The target is an InlB B-repeat-containing protein from Listeria.

Target sequence: FSGTVTQPLTEAYTAVFDVDGKQTSVTVGANELIKEPTAPTKAGYTFKGWYDAKTGGTKWDFATGKMPAGNITLYAQFTKN

Starting antibody Fv, with VH and VL each numbered sequentially: VH: QVQLQETGGGLVQPGASMKLSCKASGFTYTNASSYWVRQRPGQGLEWVAWIQMDDGETDYNDKVKGRATITRDTSSNTAYLQMSSLTSEDTAVYYCARKYTTNYYWGQGTTVTVSS VL: DIVLTQTPLTLPVSPGQRATISCRASQSLIDFVQNYLQWYQQKPGQPPKLLVYWASNLASGVPARFSGSGSGTDFTLTIHPVEPEDFATYFCQQTLLLPWTFGGGTKLEIK

Computed backbone of the complex, before any changes:
Amino acid sequence: FSGTVTQPLTEAYTAVFDVDGKQTSVTVGANELIKEPTAPTKAGYTFKGWYDAKTGGTKWDFATGKMPAGNITLYAQFTKN
Amino acid sequence: QVQLQETGGGLVQPGASMKLSCKASGFTYTNASSYWVRQRPGQGLEWVAWIQMDDGETDYNDKVKGRATITRDTSSNTAYLQMSSLTSEDTAVYYCARKYTTNYYWGQGTTVTVSS
Amino acid sequence: DIVLTQTPLTLPVSPGQRATISCRASQSLIDFVQNYLQWYQQKPGQPPKLLVYWASNLASGVPARFSGSGSGTDFTLTIHPVEPEDFATYFCQQTLLLPWTFGGGTKLEIK
Repeated sequence: FSGTVTQPLTEAYTAVFDVDGKQTSVTVGANELIKEPTAPTKAGYTFKGWYDAKTGGTKWDFATGKMPAGNITLYAQFTKN
Repeated sequence: QVQLQETGGGLVQPGASMKLSCKASGFTYTNASSYWVRQRPGQGLEWVAWIQMDDGETDYNDKVKGRATITRDTSSNTAYLQMSSLTSEDTAVYYCARKYTTNYYWGQGTTVTVSS
Repeated sequence: DIVLTQTPLTLPVSPGQRATISCRASQSLIDFVQNYLQWYQQKPGQPPKLLVYWASNLASGVPARFSGSGSGTDFTLTIHPVEPEDFATYFCQQTLLLPWTFGGGTKLEIK
């Protein structure tokens, strides 16, 4: 435990964006909106959005969805053209 | 305020079909998933079926595959569960649920009784 | 199928005490950084009510006396202090793999 400590103003957590196993991440404060990353592309496919599971799951709504008090993973899903 | 209301329960004969409905009010998001969970008398909770509301992708518990169909009507904000070839094993309270981002919503349940 | 084993089956406690409920999964529920485990409360004649999602995140409107912890295969729901309205049955649920499964439940009873 380090010396001088002040109470953190906001807890922050990791939001992981997974595109077919390749991950990037950002740090997002709890209860803050997550900024939607640039839509990934995949030849022969149309991007469907970011989901909380690799298949199925629930699409994340970046306009209203607030970062939880914990890490999350959001998966890009695609529809074949 | 979000509310889910199941309808379509009641007494059915073995071998018959049923169709349950789950209408959401106060919920306008199209990027949600809907699912059905049942609770048989004296038993725990059992997932039945799942549907993604925006594209209609589905999946089912193996116990009901081949005789269950989950569908949705986005214009009426309603999900449906149709099951055929009902047996006494299907007697349960059926709950619908809806998940939107980190929010989970549950209906009050509708009881299906398959009489012998 | 992923089996969730809850212990104890019945947990007698007095109001004001700590209740600790365990859920053990037959395989790890973590995918990268996220544990796909939920906790629900259910009172007789009522639907399940979500308490905790993704192992440790409190659902909206759930009192801070509830907390979830654990990772991988071992998860805990803690209630401290137990209030009179908390006597109910508690279920864990996994959503990592289909079919989604529930634990058998833990009945929290007044001691």

All structures and binding effects described here are computed estimates that would need confirming by experiment.

## Mutant 1: VH T101N

All told, the VH T101N variant was predicted to bind the target much more strongly than the starting design. In CDR-H3, Thr101 had rested against target Trp60 and Gly65. Asparagine kept those contacts and added hydrogen bonds to target Thr64 and the backbone of Asp61. Its amide extends farther than threonine's hydroxyl, which probably brought these polar partners within reach. The change was carried forward.

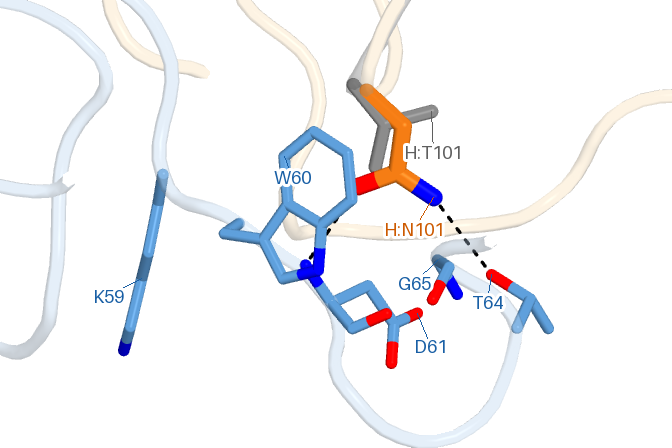
VH T101N is shown with the old side chain in gray, the new one in orange, and target Lys59, Trp60, Asp61, Thr64 and Gly65 in blue. These views use one predicted model apiece and draw its polar contacts as dashes; the text goes by what most predictions agree on, which may be fewer bonds.

## Mutant 2: VH A32R

With VH A32R in place, predicted binding was weaker than for the best design so far. This CDR-H1 alanine had only grazed target Thr58. Arginine reached target Asp61, but the binder shifted. Despite some new contacts elsewhere, VH Asn31 lost its packing against Asp61, VH Tyr100 its hydrogen bond to that residue, and VH Asp55 its salt bridge to target Lys48. Accommodating the long side chain apparently cost more than it returned, and alanine stayed.

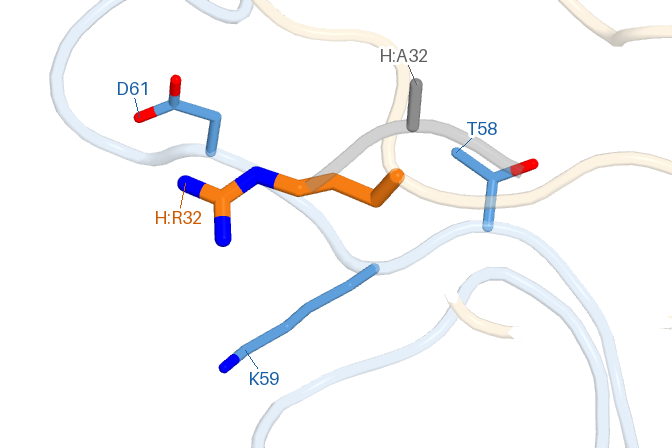
VH A32R is shown with target Thr58, Lys59 and Asp61.

## Mutant 3: VL D31R

VL D31R likely disfavored complex formation, according to the prediction. In CDR-L1, Asp31 had formed a salt bridge with target Lys54 and a hydrogen bond with target Tyr75. Arginine hardly met either, and neighboring VL Phe32 lost contact with target Gln23. Reversing the charge beside a lysine plausibly turned attraction into repulsion. The change was dropped.

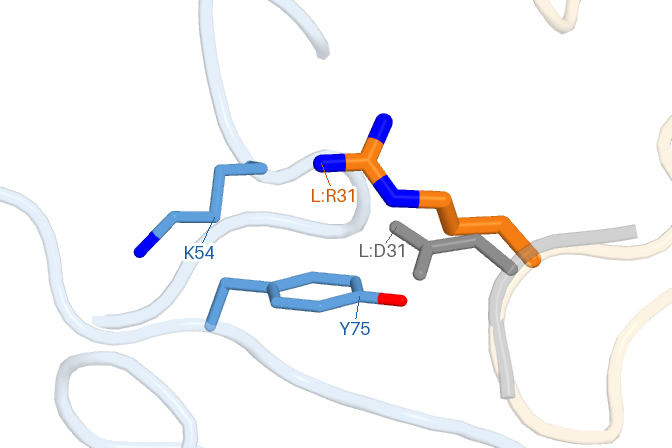
VL D31R appears beside target Lys54 and Tyr75.

## Mutant 4: VH Y100H

With VH Y100H installed, the Fv was expected to be a superior binder. Like the tyrosine before it, this CDR-H3 histidine lay against target Asp61 and hydrogen-bonded to Asp61 and Thr64, so the contacts did not explain the gain. The smaller, more polar ring may have suited the acidic surroundings better. The change was kept.

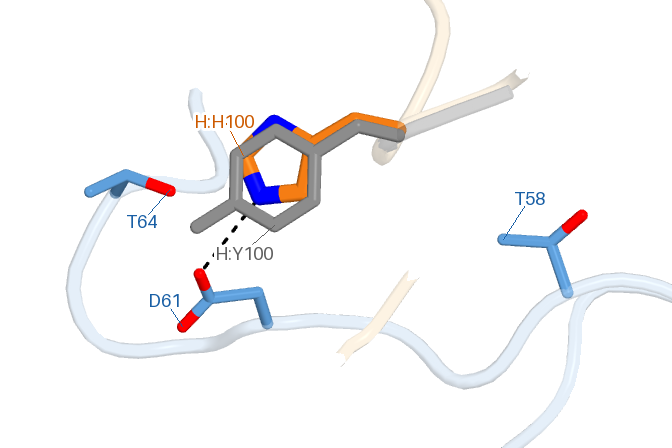
VH Y100H is shown with target Thr58, Asp61 and Thr64.

## Mutant 5: VH D55F

When VH D55F was modeled, the stability of the complex was essentially unaffected. In CDR-H2, a salt bridge to target Lys48 gave way to phenylalanine packing on the same lysine. Nearby, VH Asp54 lost its salt bridge to target Lys59, while hydrogen bonds formed elsewhere to target Tyr51, Gly56 and Thr73. Gains and losses may have canceled, and aspartate was retained.

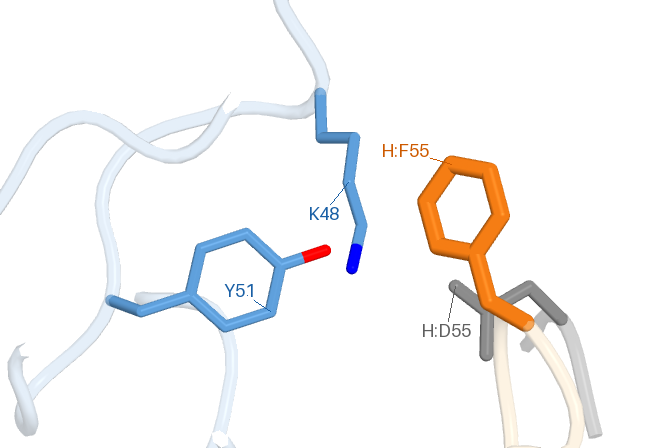
VH D55F appears beside target Lys48 and Tyr51.

## Mutant 6: VH N31K

Next came VH N31K, which helped predicted binding. In CDR-H1, Asn31 had touched target Asp61, whereas lysine lay along both Lys59 and Asp61. VH Asp54 also gained packing against target Lys59, although VH Asp55 lost its salt bridge to target Lys48. The longer side chain probably filled the interface better, and its charge may have suited the nearby aspartate. The change was carried forward.

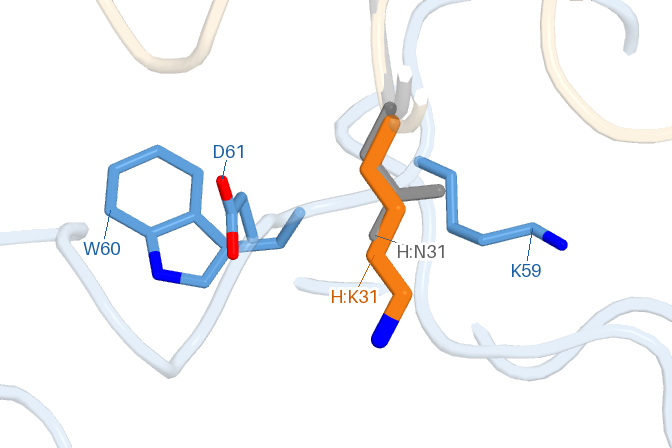
VH N31K is shown with target Lys59, Trp60 and Asp61.

## Mutant 7: VH K99Q

Overall, the VH K99Q variant was predicted to bind much like the best design so far. Lys99, in CDR-H3, had formed a salt bridge with target Asp52 and leaned on target Thr58. Glutamine kept the packing and hydrogen-bonded to both residues, suggesting that well-placed neutral bonds could stand in for the charge pair. Lysine stayed.

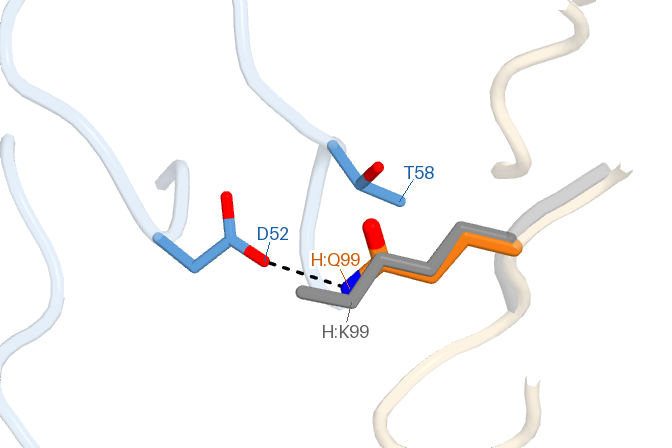
VH K99Q appears beside target Asp52 and Thr58.

## Mutant 8: VH D54L

With VH D54L in place, computed binding was far weaker than for the best design so far. This CDR-H2 aspartate had sat against target Lys59 in a salt bridge. Leucine scarcely reached the lysine, and the hydrogen bond from VH Gln52 moved from the backbone of target Lys59 to that of Gly57. Leucine is branched like aspartate but nonpolar, so the missing carboxylate was the likely cause. The change was discarded.

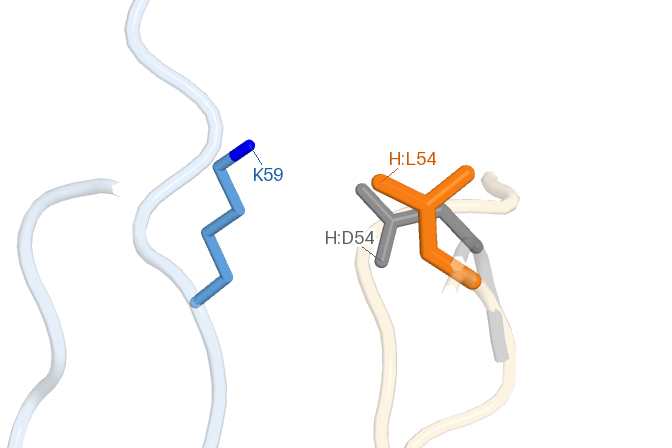
VH D54L is shown with target Lys59.

## Mutant 9: VH Y29R/S33P

VH Y29R/S33P was predicted to strongly disfavor complex formation. In CDR-H1, Tyr29 had rested on target Thr64, and Ser33 had hydrogen-bonded to target Thr58. The mutant could not be placed reliably on the target, so its contacts were unknown. Proline lacks a hydroxyl and restricts the backbone, which may have distorted the loop, but either change could have been responsible. Neither was kept.

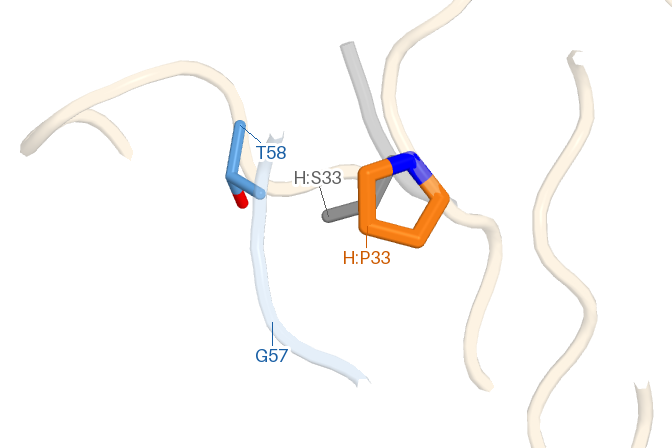
VH S33P appears beside target Gly57 and Thr58.

## Mutant 10: VH K99S/VL D31W

With VH K99S/VL D31W installed, the Fv was expected to be a markedly inferior binder. VH Ser99 hydrogen-bonded to target Thr58 but gave up the salt bridge to target Asp52. VL Trp31 covered target Lys54 and Tyr75 and still hydrogen-bonded to the tyrosine, but the salt bridge to Lys54 was gone. Losing these charge pairs together may explain the drop, though their shares could not be separated. Both changes were dropped.

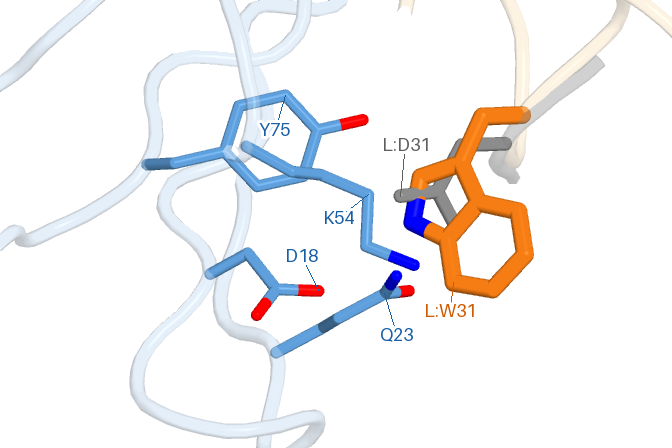
VL D31W is shown with target Asp18, Gln23, Lys54 and Tyr75.

## Mutant 11: VH D55N

When VH D55N was modeled, the complex was about as stable as before. By this stage, VH Asp55 only brushed target Lys48, Tyr51 and Lys59, so removing its charge probably cost little. Asparagine added a hydrogen bond to target Tyr51 without evident benefit, and aspartate remained.

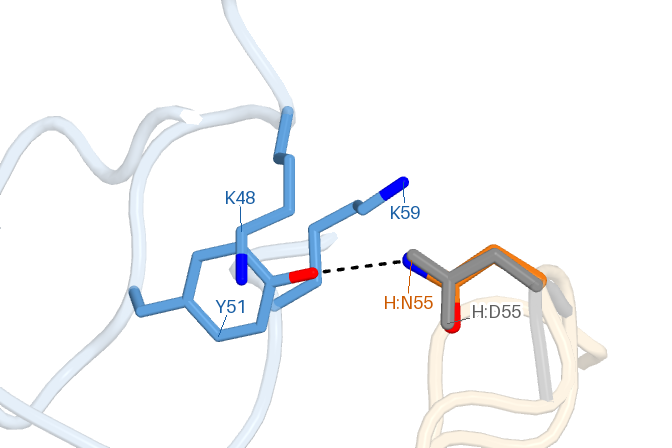
VH D55N appears beside target Lys48, Tyr51 and Lys59.

## Mutant 12: VH D55S/VL F32M

The next mutant, VH D55S/VL F32M, hurt predicted binding. VH Ser55 made no lasting contact with the target. In CDR-L1, Phe32 had lain against target Val16 and Gln23, while methionine reached only Gln23. Since VH position 55 had tolerated other changes, the lost packing was the likelier cause, although F32M was never tested alone. Neither change was kept.

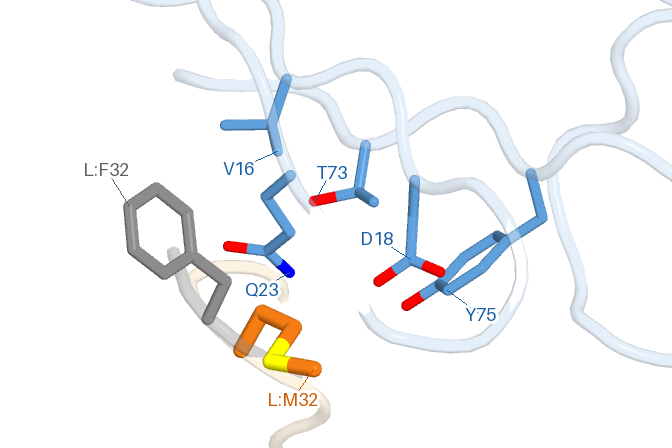
VL F32M is shown with target Val16, Asp18, Gln23, Thr73 and Tyr75.

## Mutant 13: VH Q52D/VL F32S

All told, the VH Q52D/VL F32S variant was predicted to bind more strongly than the best design so far. In CDR-H2, Gln52 had touched target Tyr51 and hydrogen-bonded to the backbone of target Lys59. Aspartate instead formed a salt bridge with target Lys48 and a hydrogen bond with Tyr51, and VH Asp55 regained its own bridge to Lys48.

VL Ser32 traded phenylalanine's packing for hydrogen bonds to target Gln23 and Thr73. VL Val33 also settled against target Ile72 and VL Gln34 bonded to Thr73, though VL Tyr36 lost a hydrogen bond to target Tyr75. Better charge pairing, a closer fit of CDR-L1, or both could account for the gain. The changes were carried forward together.

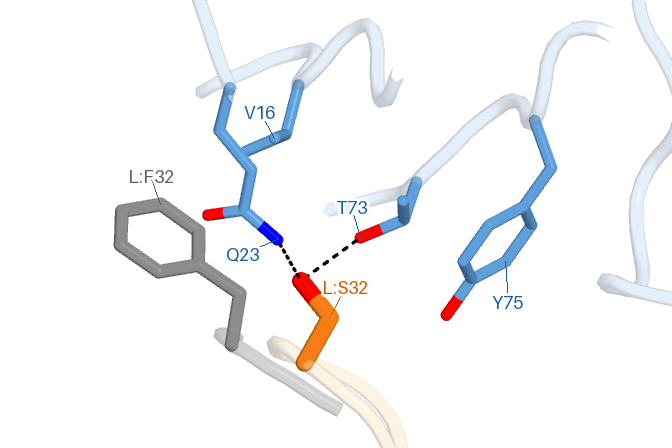
VL F32S appears beside target Val16, Gln23, Thr73 and Tyr75.

## Mutant 14: VL D31E

In the prediction, VL D31E left complex formation largely unaffected. Glutamate preserved the salt bridge to target Lys54, while the hydrogen bond to target Tyr75 became a packing contact. Together with the arginine result, this suggested that negative charge mattered more here than exact length. Aspartate was retained.

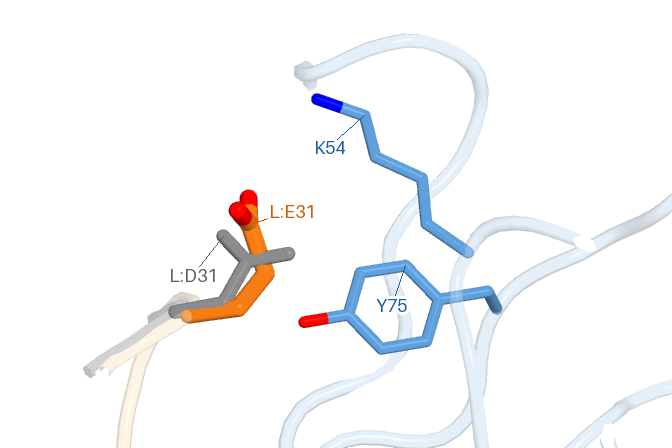
VL D31E is shown with target Lys54 and Tyr75.

## Mutant 15: VH S33W/N101Q

With VH S33W/N101Q installed, the Fv was expected to be a far poorer binder. VH Ser33 had hydrogen-bonded to target Thr58, and VH Asn101 to target Thr64 and the Asp61 backbone. No dependable bound structure emerged to show what replaced these contacts. Tryptophan may have been too bulky, or glutamine too long to keep the bonding geometry. Both changes were discarded.

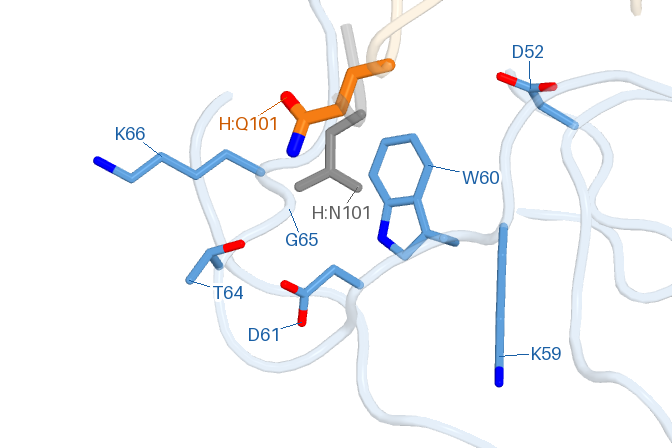
VH N101Q appears among target residues including Trp60, Asp61, Thr64 and Gly65.

## The resulting design

The best design overall combined VH N31K/Q52D/Y100H/T101N with VL F32S and was predicted to bind far better than the starting Fv, with a confidently modeled interface.

Final sequence: VH: QVQLQETGGGLVQPGASMKLSCKASGFTYTKASSYWVRQRPGQGLEWVAWIDMDDGETDYNDKVKGRATITRDTSSNTAYLQMSSLTSEDTAVYYCARKHNTNYYWGQGTTVTVSS VL: DIVLTQTPLTLPVSPGQRATISCRASQSLIDSVQNYLQWYQQKPGQPPKLLVYWASNLASGVPARFSGSGSGTDFTLTIHPVEPEDFATYFCQQTLLLPWTFGGGTKLEIK

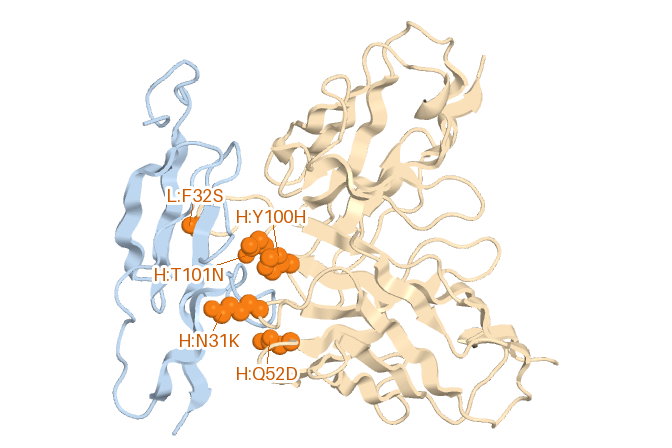
The whole final complex is shown with the target in pale blue, the binder in pale orange, and side chains that differ from the start as orange spheres.

## What this target wants from a binder

The predictions favored well-fitted polar side chains around target Trp60, Asp61 and Thr64. Asparagine at VH 101 gave the largest gain, and histidine at VH 100 and lysine at VH 31 added to it.

They also favored acids opposite the target's lysines: VH Asp54 for Lys59, aspartate or glutamate at VL 31 for Lys54, and VH Asp52, Asp55 and Glu57 around Lys48, although Asp55 was replaceable when tested. At VH 99, either lysine or glutamine served to engage target Asp52. Small hydroxyl side chains fitted at VH 33, facing target Thr58, and at VL 32, facing target Gln23 and Thr73, though both positions were varied only in paired changes. VH Trp50 and VL Tyr53 and Trp54 supplied aromatic packing but were never varied.

The predictions argued against a hydrophobic replacement for VH Asp54, a positive charge at VL 31, a long side chain at VH 32, and giving up the salt bridges at VH 99 and VL 31 together. Proline and tryptophan at VH 33 also warrant caution, since each appeared in a mutant for which no reliable complex could be modeled.